# Mutating a nanobody against a thioredoxin family protein

The target, a thioredoxin family protein from an Actinomycetota bacterium: MSKIILLGANWCPVTQDAKNLFKSLKGEPGLNYEYVDIDSDKGKKLVDKFSVTDVPKTIVEDKIIFHGEPPKDKLIQLINKDT

The starting nanobody (VHH): EVQLVESGGGLVQPGGSLRLSCAASGSISSEYVMAWYRQAPGKGRELVAGISSGGITGYADSVKGRFTISRDNAKNTLYLQMNSLRPEDTAVYYCAFYPYPTAGTTEPDYWGQGTLVTVSS

Predicted structure:
Amino acid sequence: MSKIILLGANWCPVTQDAKNLFKSLKGEPGLNYEYVDIDSDKGKKLVDKFSVTDVPKTIVEDKIIFHGEPPKDKLIQLINKDT
Amino acid sequence: EVQLVESGGGLVQPGGSLRLSCAASGSISSEYVMAWYRQAPGKGRELVAGISSGGITGYADSVKGRFTISRDNAKNTLYLQMNSLRPEDTAVYYCAFYPYPTAGTTEPDYWGQGTLVTVSS
């Protein structure tokens, strides 16, 4: 399963909403999820790589798939499509 | 130490605009976050928008598309442009400063005095 990265910041309210959405999907088969904070070393590299100007972003296979909080239905479709 | 001074609050009609300013002074780190919080009567203080020293922004959904956070690095001044104001935007708005943010940083260290924004007919 491709890893889904949520790139965000603790000082961003929509990032918290997105984290909660991903937590609500813990039971979905095939969910492979990692939160990466832009203030971490890994996060700083992702910001540079994608020239990120706002958060959060959802990244799969080196592509930004969602900007902001993902719509739940589309996120579930993404998880199921990758199975 | 960092001192924060807000200005620009006032009374405005629904649909109107205001621009808040926050001047930061003192020992300003090279990596920081500045943010706007607000506190409506009888409610807790909530984060509205933040901006990093590198220019990366984050917004609450309730204000996205209506509010724009920005900064002037030369003046160490934070701005919040508030458009299409609604009665539910009525609150005391606080400037906040996070020195040296890390992945574990959750709370600002420094706060301004607050500036009142009232949106009413």
């Amino acid at each position: 399963m491709s890893k889904i990265i949520l790139l965000g910041a603790n000082w961003c309210p929509v990032t918290q909403d997105a984290k909660n959405l991903f937590k609500s999907l813990k039971g979905e088969p095939g969910l492979n999820y990692e939160y990466v904070d832009i203030d971490s070393d890994k996060g700083k590299k992702l910001v540079d790589k994608f020239s990120v100007t706002d958060v959060p972003k959802t990244i799969v296979e080196d592509k930004i798939i969602f900007h902001g909080e993902p719509p739940k239905d589309k996120l579930i479709q993404l998880i199921n499509k990758d199975t | 130490e960092v001192q924060l001074v807000e200005s620009g609050g006032g009374l405005v009609q629904p649909g109107g605009s205001l621009r808040l300013s926050c001047a930061a002074s003192g020992s300003i780190s090279s990596e920081y976050v500045m943010a706007w919080y607000r506190q409506a009567p009888g409610k807790g203080r909530e984060l509205v928008a933040g901006i990093s020293s590198g220019g990366i922004t984050g917004y609450a959904d309730s204000v996205k598309g209506r509010f724009t956070i920005s900064r002037d690095n030369a003046k160490n001044t934070l701005y919040l442009q508030m458009n299409s104001l609604r009665p539910e935007d009525t609150a005391v708005y606080y400037c906040a400063f996070y020195p040296y943010p890390t992945a574990g940083t959750t709370e600002p260290d420094y706060w301004g005095q607050g500036t009142l924004v009232t949106v009413s007919s």

The target site comprises loop residues N10, W11, C12, I38, D39, V52 to V55 and E69, helix residues P13, V14, D17, K44 and V47, and strand residue D37. All three nanobody CDRs reach it, as does part of the framework. Numbering is sequential along each chain, without antibody conventions.

Every structure and binding outcome here is computed, and none is an experimental measurement. Each design mutates the parent sequence, meaning the best nanobody so far, and is compared with it.

## Design 1: I56M + T57V

Problem: Would ordering I56M + T57V give a better predicted binder?

Solution: No, a worse one. In the parent's CDR2, I56 rests against target I38, V47, D54 and V55, while T57 pairs its backbone with target T53 and V55. The mutant cannot be placed reliably, so its contacts are unknown. The parent stays.

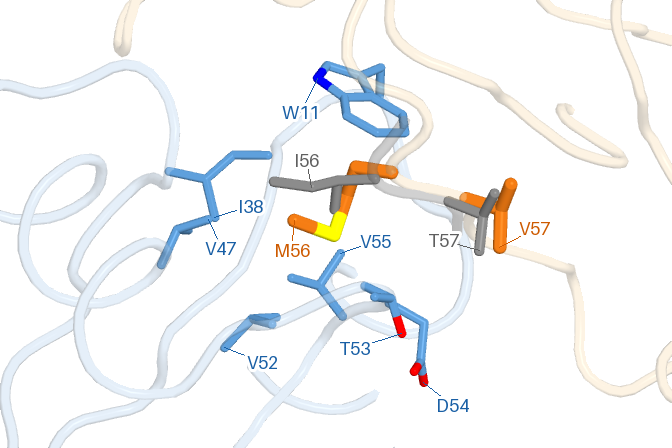
I56M + T57V near target I38, V47 and T53 to V55, with old side chains gray, new ones orange and target residues blue. Dashes in these pictures mark polar contacts in a single prediction; the discussion ignores those that don't recur across predictions.

## Design 2: T57V

Problem: Is T57V alone expected to enhance or reduce affinity?

Solution: Neither, so the parent stays. Valine, shaped much like threonine, keeps the backbone hydrogen bonds and also touches target D54. This points to I56M as the likely liability in design 1, perhaps because methionine fits less snugly than branched isoleucine.

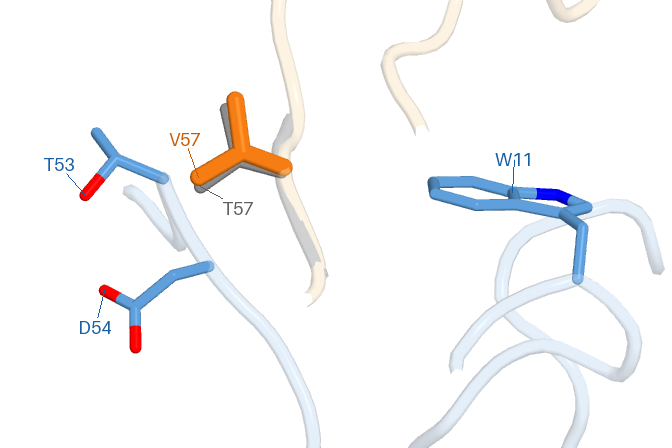
T57V beside target W11, T53 and D54.

## Design 3: G54R + G104E

Problem: Should G54R + G104E be avoided?

Solution: No, the pair boosts predicted binding and enters the parent sequence. In CDR2, G54 has no lasting contact, whereas arginine forms a salt bridge with target D39, hydrogen-bonds to the target I38 backbone and lies against target K44. CDR3 position 104 only grazes target N10 either way. Arginine looks like the contributor, though this pair cannot establish that.

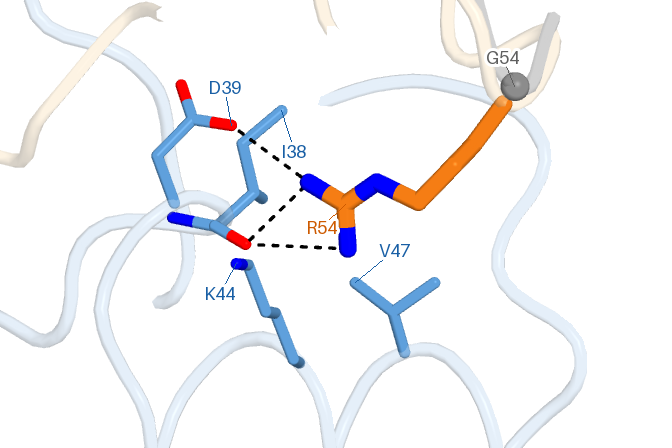
G54R with target I38, D39, K44 and V47.

## Design 4: R54G + P99A

Problem: Is R54G + P99A predicted to make a better binder?

Solution: No, a worse one, and the parent is retained. Glycine gives up all of arginine's contacts, while CDR3 position 99 has no steady contact before or after. Binder T57 also loses a side-chain hydrogen bond that it now makes to the target T53 backbone. New contacts with target N10, W11 and P13 apparently fail to compensate.

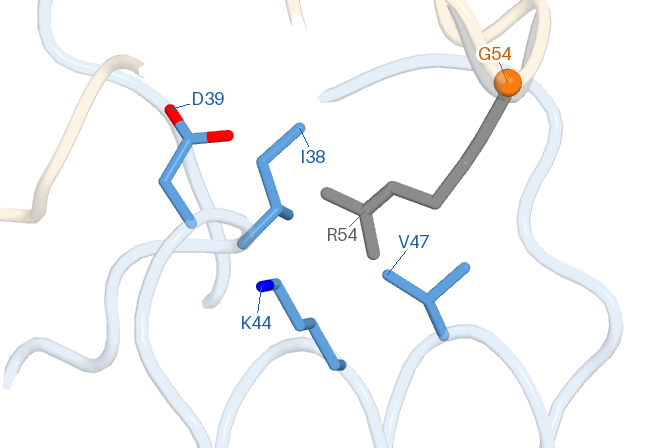
R54G with target I38, D39, K44 and V47.

## Design 5: I51N + T57L

Problem: Should we expect I51N + T57L to raise or lower affinity?

Solution: Lower it, so neither is kept. Leucine preserves the backbone pairing but has no hydroxyl to bond with target T53. CDR2 position 51 only brushes target W11 in both forms, although polar asparagine might unsettle the nanobody's own packing. Either mutation could be responsible.

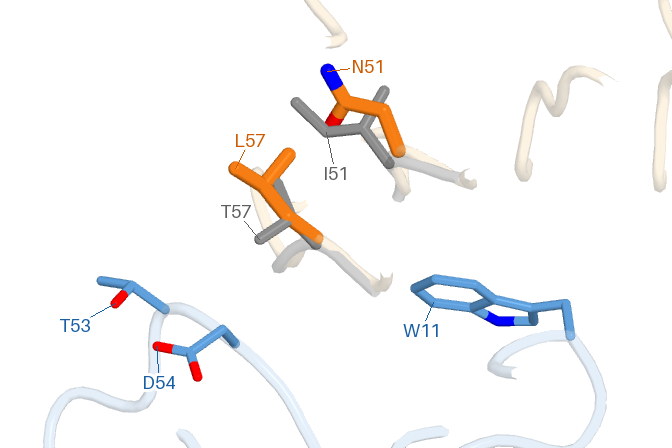
I51N + T57L near target W11, T53 and D54.

## Design 6: E31Y + E107D

Problem: Is E31Y + E107D a combination to avoid?

Solution: Yes, predicted binding drops, and the parent stands. In CDR1, E31 forms a salt bridge with target K44, and uncharged tyrosine finds no replacement contact. CDR3 position 107 engages the target in neither form. The lost bridge is the visible change, but its importance is untested on its own.

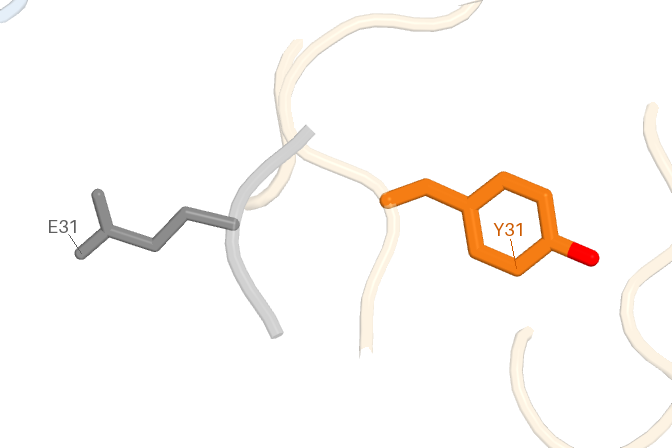
E31Y, with the old binder laid onto the new pose and no target residue close enough to draw.

## Design 7: G50A + P101V

Problem: Would G50A + P101V deliver a better predicted binder?

Solution: No, a worse one, which is set aside. Alanine in CDR2 turns a glancing contact with target W11 into a fuller one, and valine in CDR3 meets target D39 as proline does. Binder E31, however, now lies near the similarly charged target D39. The contacts offer no clear explanation; crowding or lost proline rigidity are possibilities.

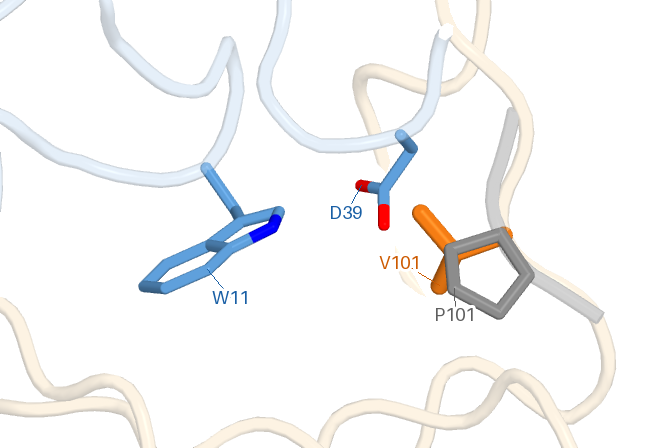
P101V with target W11 and D39.

## Design 8: I56H + P101H

Problem: Is I56H + P101H expected to be affinity-enhancing or affinity-reducing?

Solution: Strongly reducing, so the parent stays. Binder I56 ordinarily sits against target I38, V47 and D54, and binder P101 against target D39. With histidines, no trustworthy pose emerges. A polar ring plausibly suits the aliphatic patch at target I38 and V47 poorly, but the two effects cannot be separated.

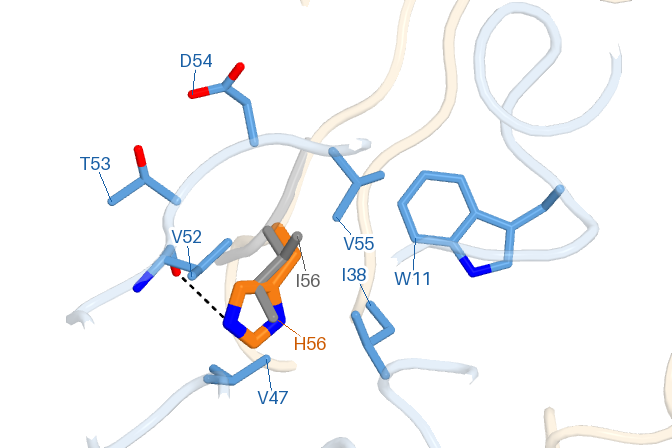
I56H near target I38, V47 and V52 to V55.

## Design 9: P99K + Y100D

Problem: Should we steer clear of P99K + Y100D?

Solution: No, predicted binding improves, and both join the parent sequence. Neither CDR3 position holds a steady target contact before or after. Elsewhere, binder A103 leaves target D37, and binder E31 approaches the like charge of target D39. These changes do not explain the gain, which may come from the loop's shape.

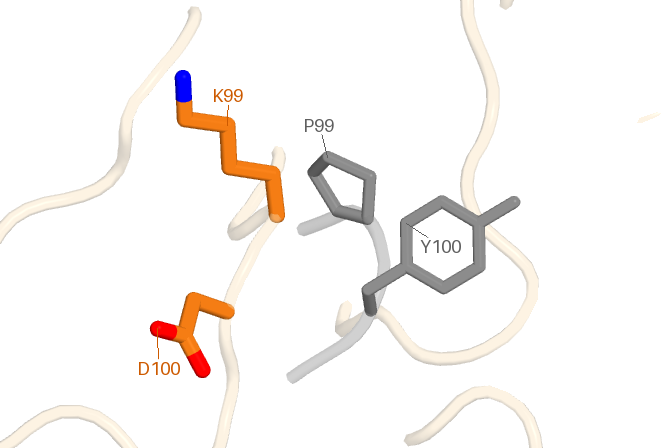
P99K + Y100D, with no target residue close enough to draw.

## Design 10: Y59F

Problem: Would ordering Y59F give a better binder in the predictions?

Solution: No, an equivalent one, and Y59 remains. Both rings only skim target V14 from CDR2, so the hydroxyl seems to add little at the interface.

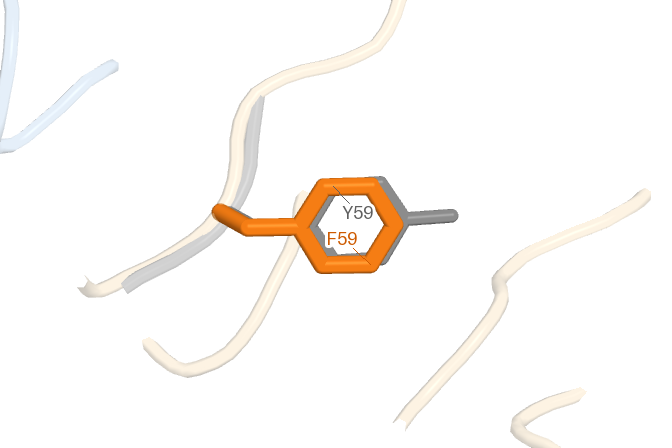
Y59F, with no target residue near enough to appear.

## Design 11: G58R + Y98Q

Problem: Is G58R + Y98Q expected to strengthen or weaken binding?

Solution: Weaken it greatly, so both are dropped. In the parent, CDR2's G58 lightly touches target W11, C12 and V55, and CDR3's Y98 leans on target W11. The mutant's placement is uncertain. Arginine may not fit where glycine lies so near the target, though glutamine could also contribute.

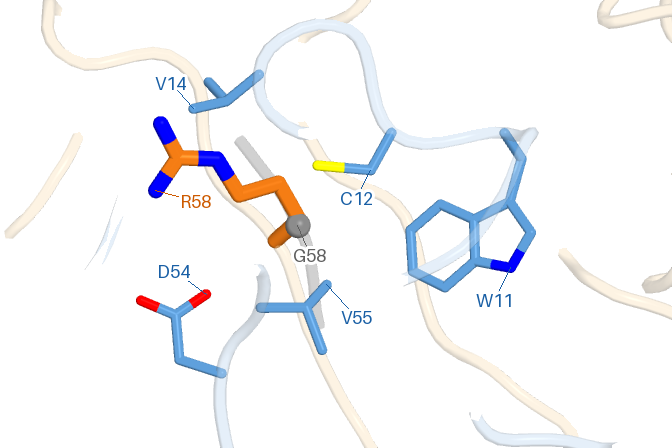
G58R among target W11, C12, V14, D54 and V55.

## Design 12: I56L + Y98W

Problem: Should I56L + Y98W be avoided?

Solution: Yes, predicted binding falls sharply, and the parent stays. Leucine still meets target I38 and V47 but trades target D54 for V52 and T53, while binder T57 loses its side-chain hydrogen bond. Tryptophan keeps the contact with target W11. Altered branching at 56 or extra bulk at 98 may disturb the fit.

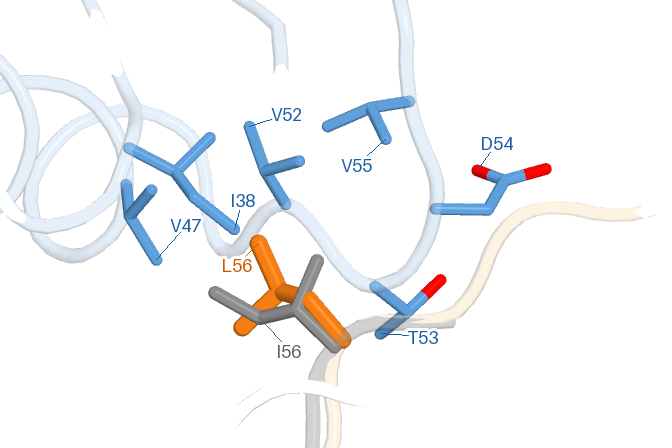
I56L with target I38, V47 and V52 to V55.

## Design 13: G55D + Y98D

Problem: Is G55D + Y98D predicted to yield a better binder?

Solution: No, an equivalent one, so the parent continues. CDR2 position 55 grazes target T53 either way. Binder D98 gives up tyrosine's contact with target W11, and binder E31 loses both its salt bridge to target K44 and its unfavorable approach to target D39. Neither the tyrosine nor that bridge appears indispensable.

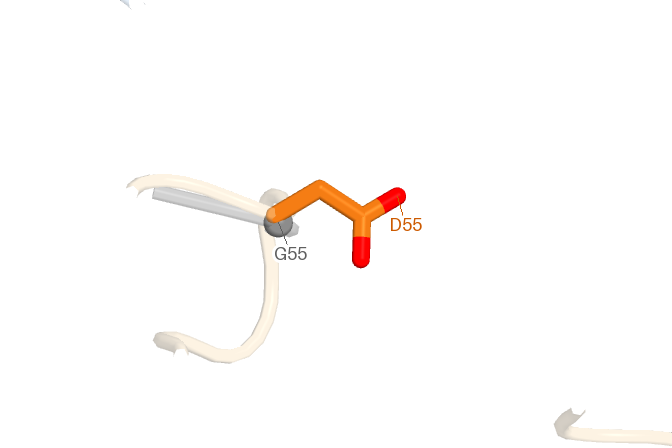
G55D, with no target residue within drawing distance.

## Design 14: R54S

Problem: Is R54S expected to enhance or reduce affinity?

Solution: Reduce it, so R54 stays. Short, neutral serine only brushes target D39, losing the salt bridge and the hydrogen bond to the target I38 backbone. This single mutation isolates arginine's value, which probably lies in its reach and positive charge.

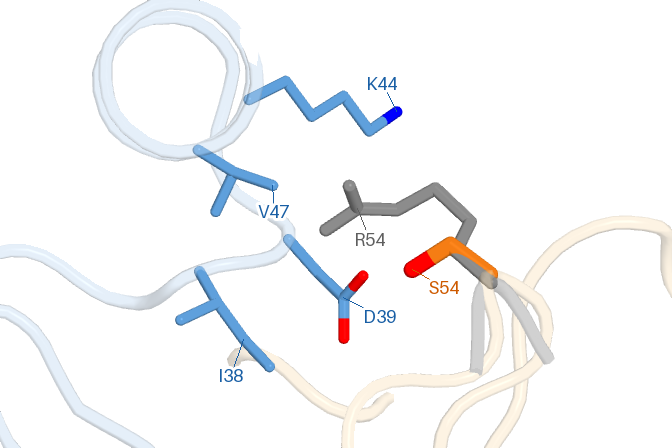
R54S with target I38, D39, K44 and V47.

## Design 15: V33W + T57K

Problem: Is V33W + T57K best avoided?

Solution: Yes, predicted binding drops steeply, and the parent is kept. Tryptophan in CDR1 contacts target W11 as valine does, but binder Y98 loses W11 and binder A103 loses its hydrogen bond to target N10. The larger ring may displace CDR3. Lysine, meanwhile, keeps the backbone pairing but forfeits threonine's side-chain bond to target T53.

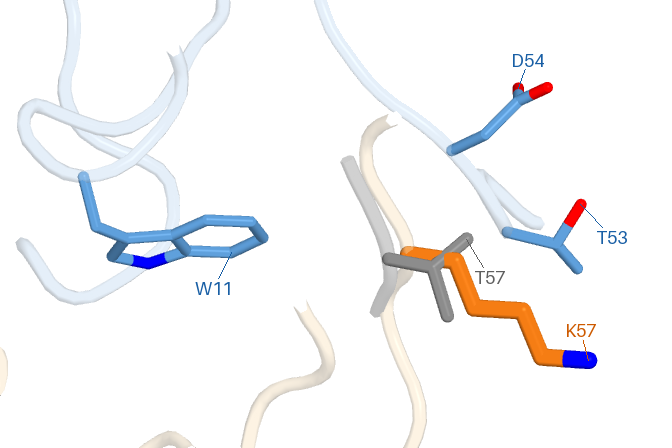
T57K beside target W11, T53 and D54.

## Design 16: G50L + G58E

Problem: Would ordering G50L + G58E give a better predicted binder?

Solution: No, a far worse one, leaving the parent unchanged. Both CDR2 glycines skim target W11, and binder G58 also borders target C12 and V55. Their replacements yield no dependable pose. Position 58 has now fared badly with either charge, suggesting limited space, though each test includes a second mutation.

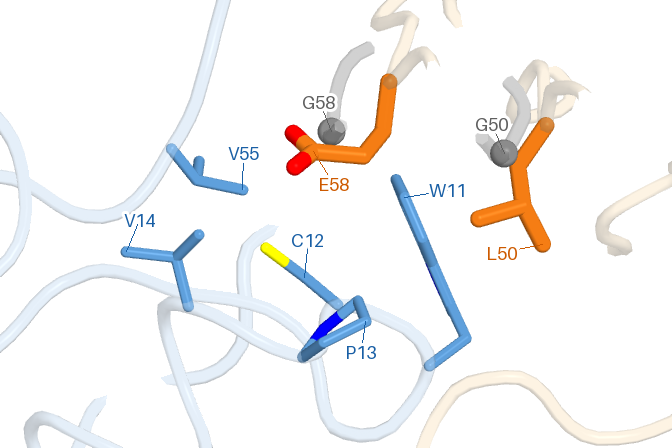
G50L + G58E near target W11, C12, P13, V14 and V55.

## Design 17: Y98I

Problem: Is Y98I expected to raise or lower affinity?

Solution: Raise it, and it enters the parent sequence. Isoleucine keeps the contact with target W11, while binder L47, I56 and T102 gain contacts with target W11, T53 and D37, respectively. Binder E31 leaves both target K44 and D39. A compact hydrophobic side chain may let the interface settle more closely while retaining the packing that aspartate loses.

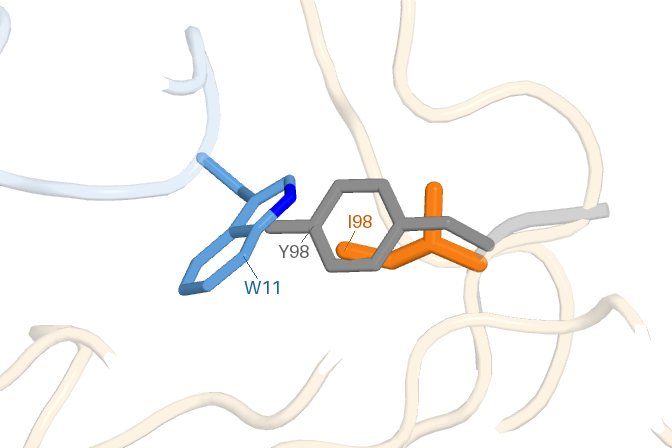
Y98I against target W11.

## Design 18: R54W + I56L

Problem: Should R54W + I56L be avoided?

Solution: Yes, predicted binding falls a long way, so the parent stays. Tryptophan lies against target K44 and V47 but loses arginine's polar bonds to target I38 and D39. Leucine keeps isoleucine's partners and adds target V52 and V55. Broader packing apparently cannot make up for the lost bonds, and leucine itself may fit poorly.

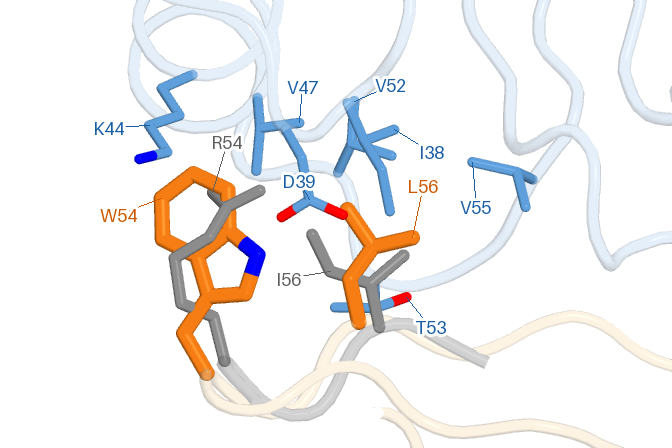
R54W + I56L near target I38, D39, K44, V47 and T53.

## Design 19: I51L

Problem: Would I51L make a better predicted binder?

Solution: No, an equivalent one, and I51 remains. Both hydrophobic side chains make only slight contact with target W11, so their branching seems to matter little here.

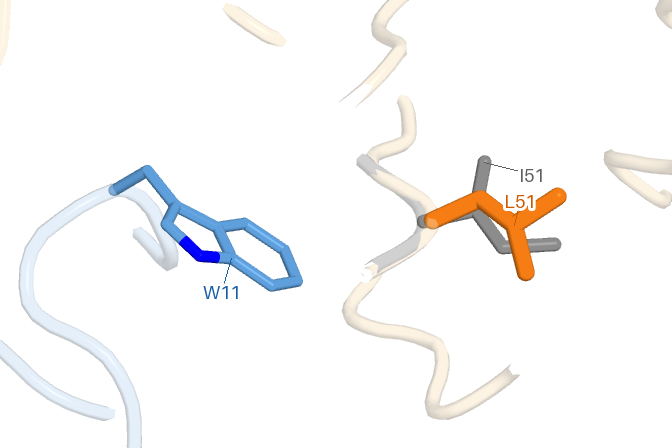
I51L near target W11.

## What this target wants from a binder

The best nanobody is design 17, carrying G54R, Y98I, P99K, Y100D and G104E. It is predicted to bind far better than the start, with a confidently modelled interface.

Its sequence: EVQLVESGGGLVQPGGSLRLSCAASGSISSEYVMAWYRQAPGKGRELVAGISSRGITGYADSVKGRFTISRDNAKNTLYLQMNSLRPEDTAVYYCAFIKDPTAETTEPDYWGQGTLVTVSS

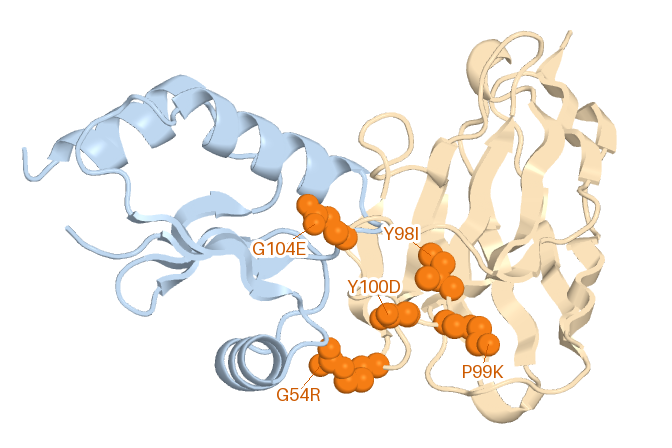
The final complex, with the target pale blue, the binder pale orange and side chains that differ from the start as orange spheres.

The predictions favor compact hydrophobic residues around target W11: binder V33, framework L47 and I98, of which I98 has direct support from a single mutation. In CDR2, they favor arginine at 54, bonding to target D39 and the I38 backbone, and isoleucine at 56, against target I38 and V47. Binder position 57 pairs its backbone with target T53 and V55; threonine suits it, and valine is tolerated in the starting sequence. In CDR3, T102 meets target D37 and D39, while A103 and T106 engage target N10. The K99 and D100 pair helps for reasons the contacts do not reveal.

The predictions argue against replacing binder R54 or I56, enlarging G50 or G58, putting tryptophan at 33 or 98, or placing leucine or lysine at 57. Apart from the R54 warning, these rest on paired mutations, so individual blame is uncertain. Throughout, well-placed polar bonds and side chains that fit the available space appear to count for more than additional contacts.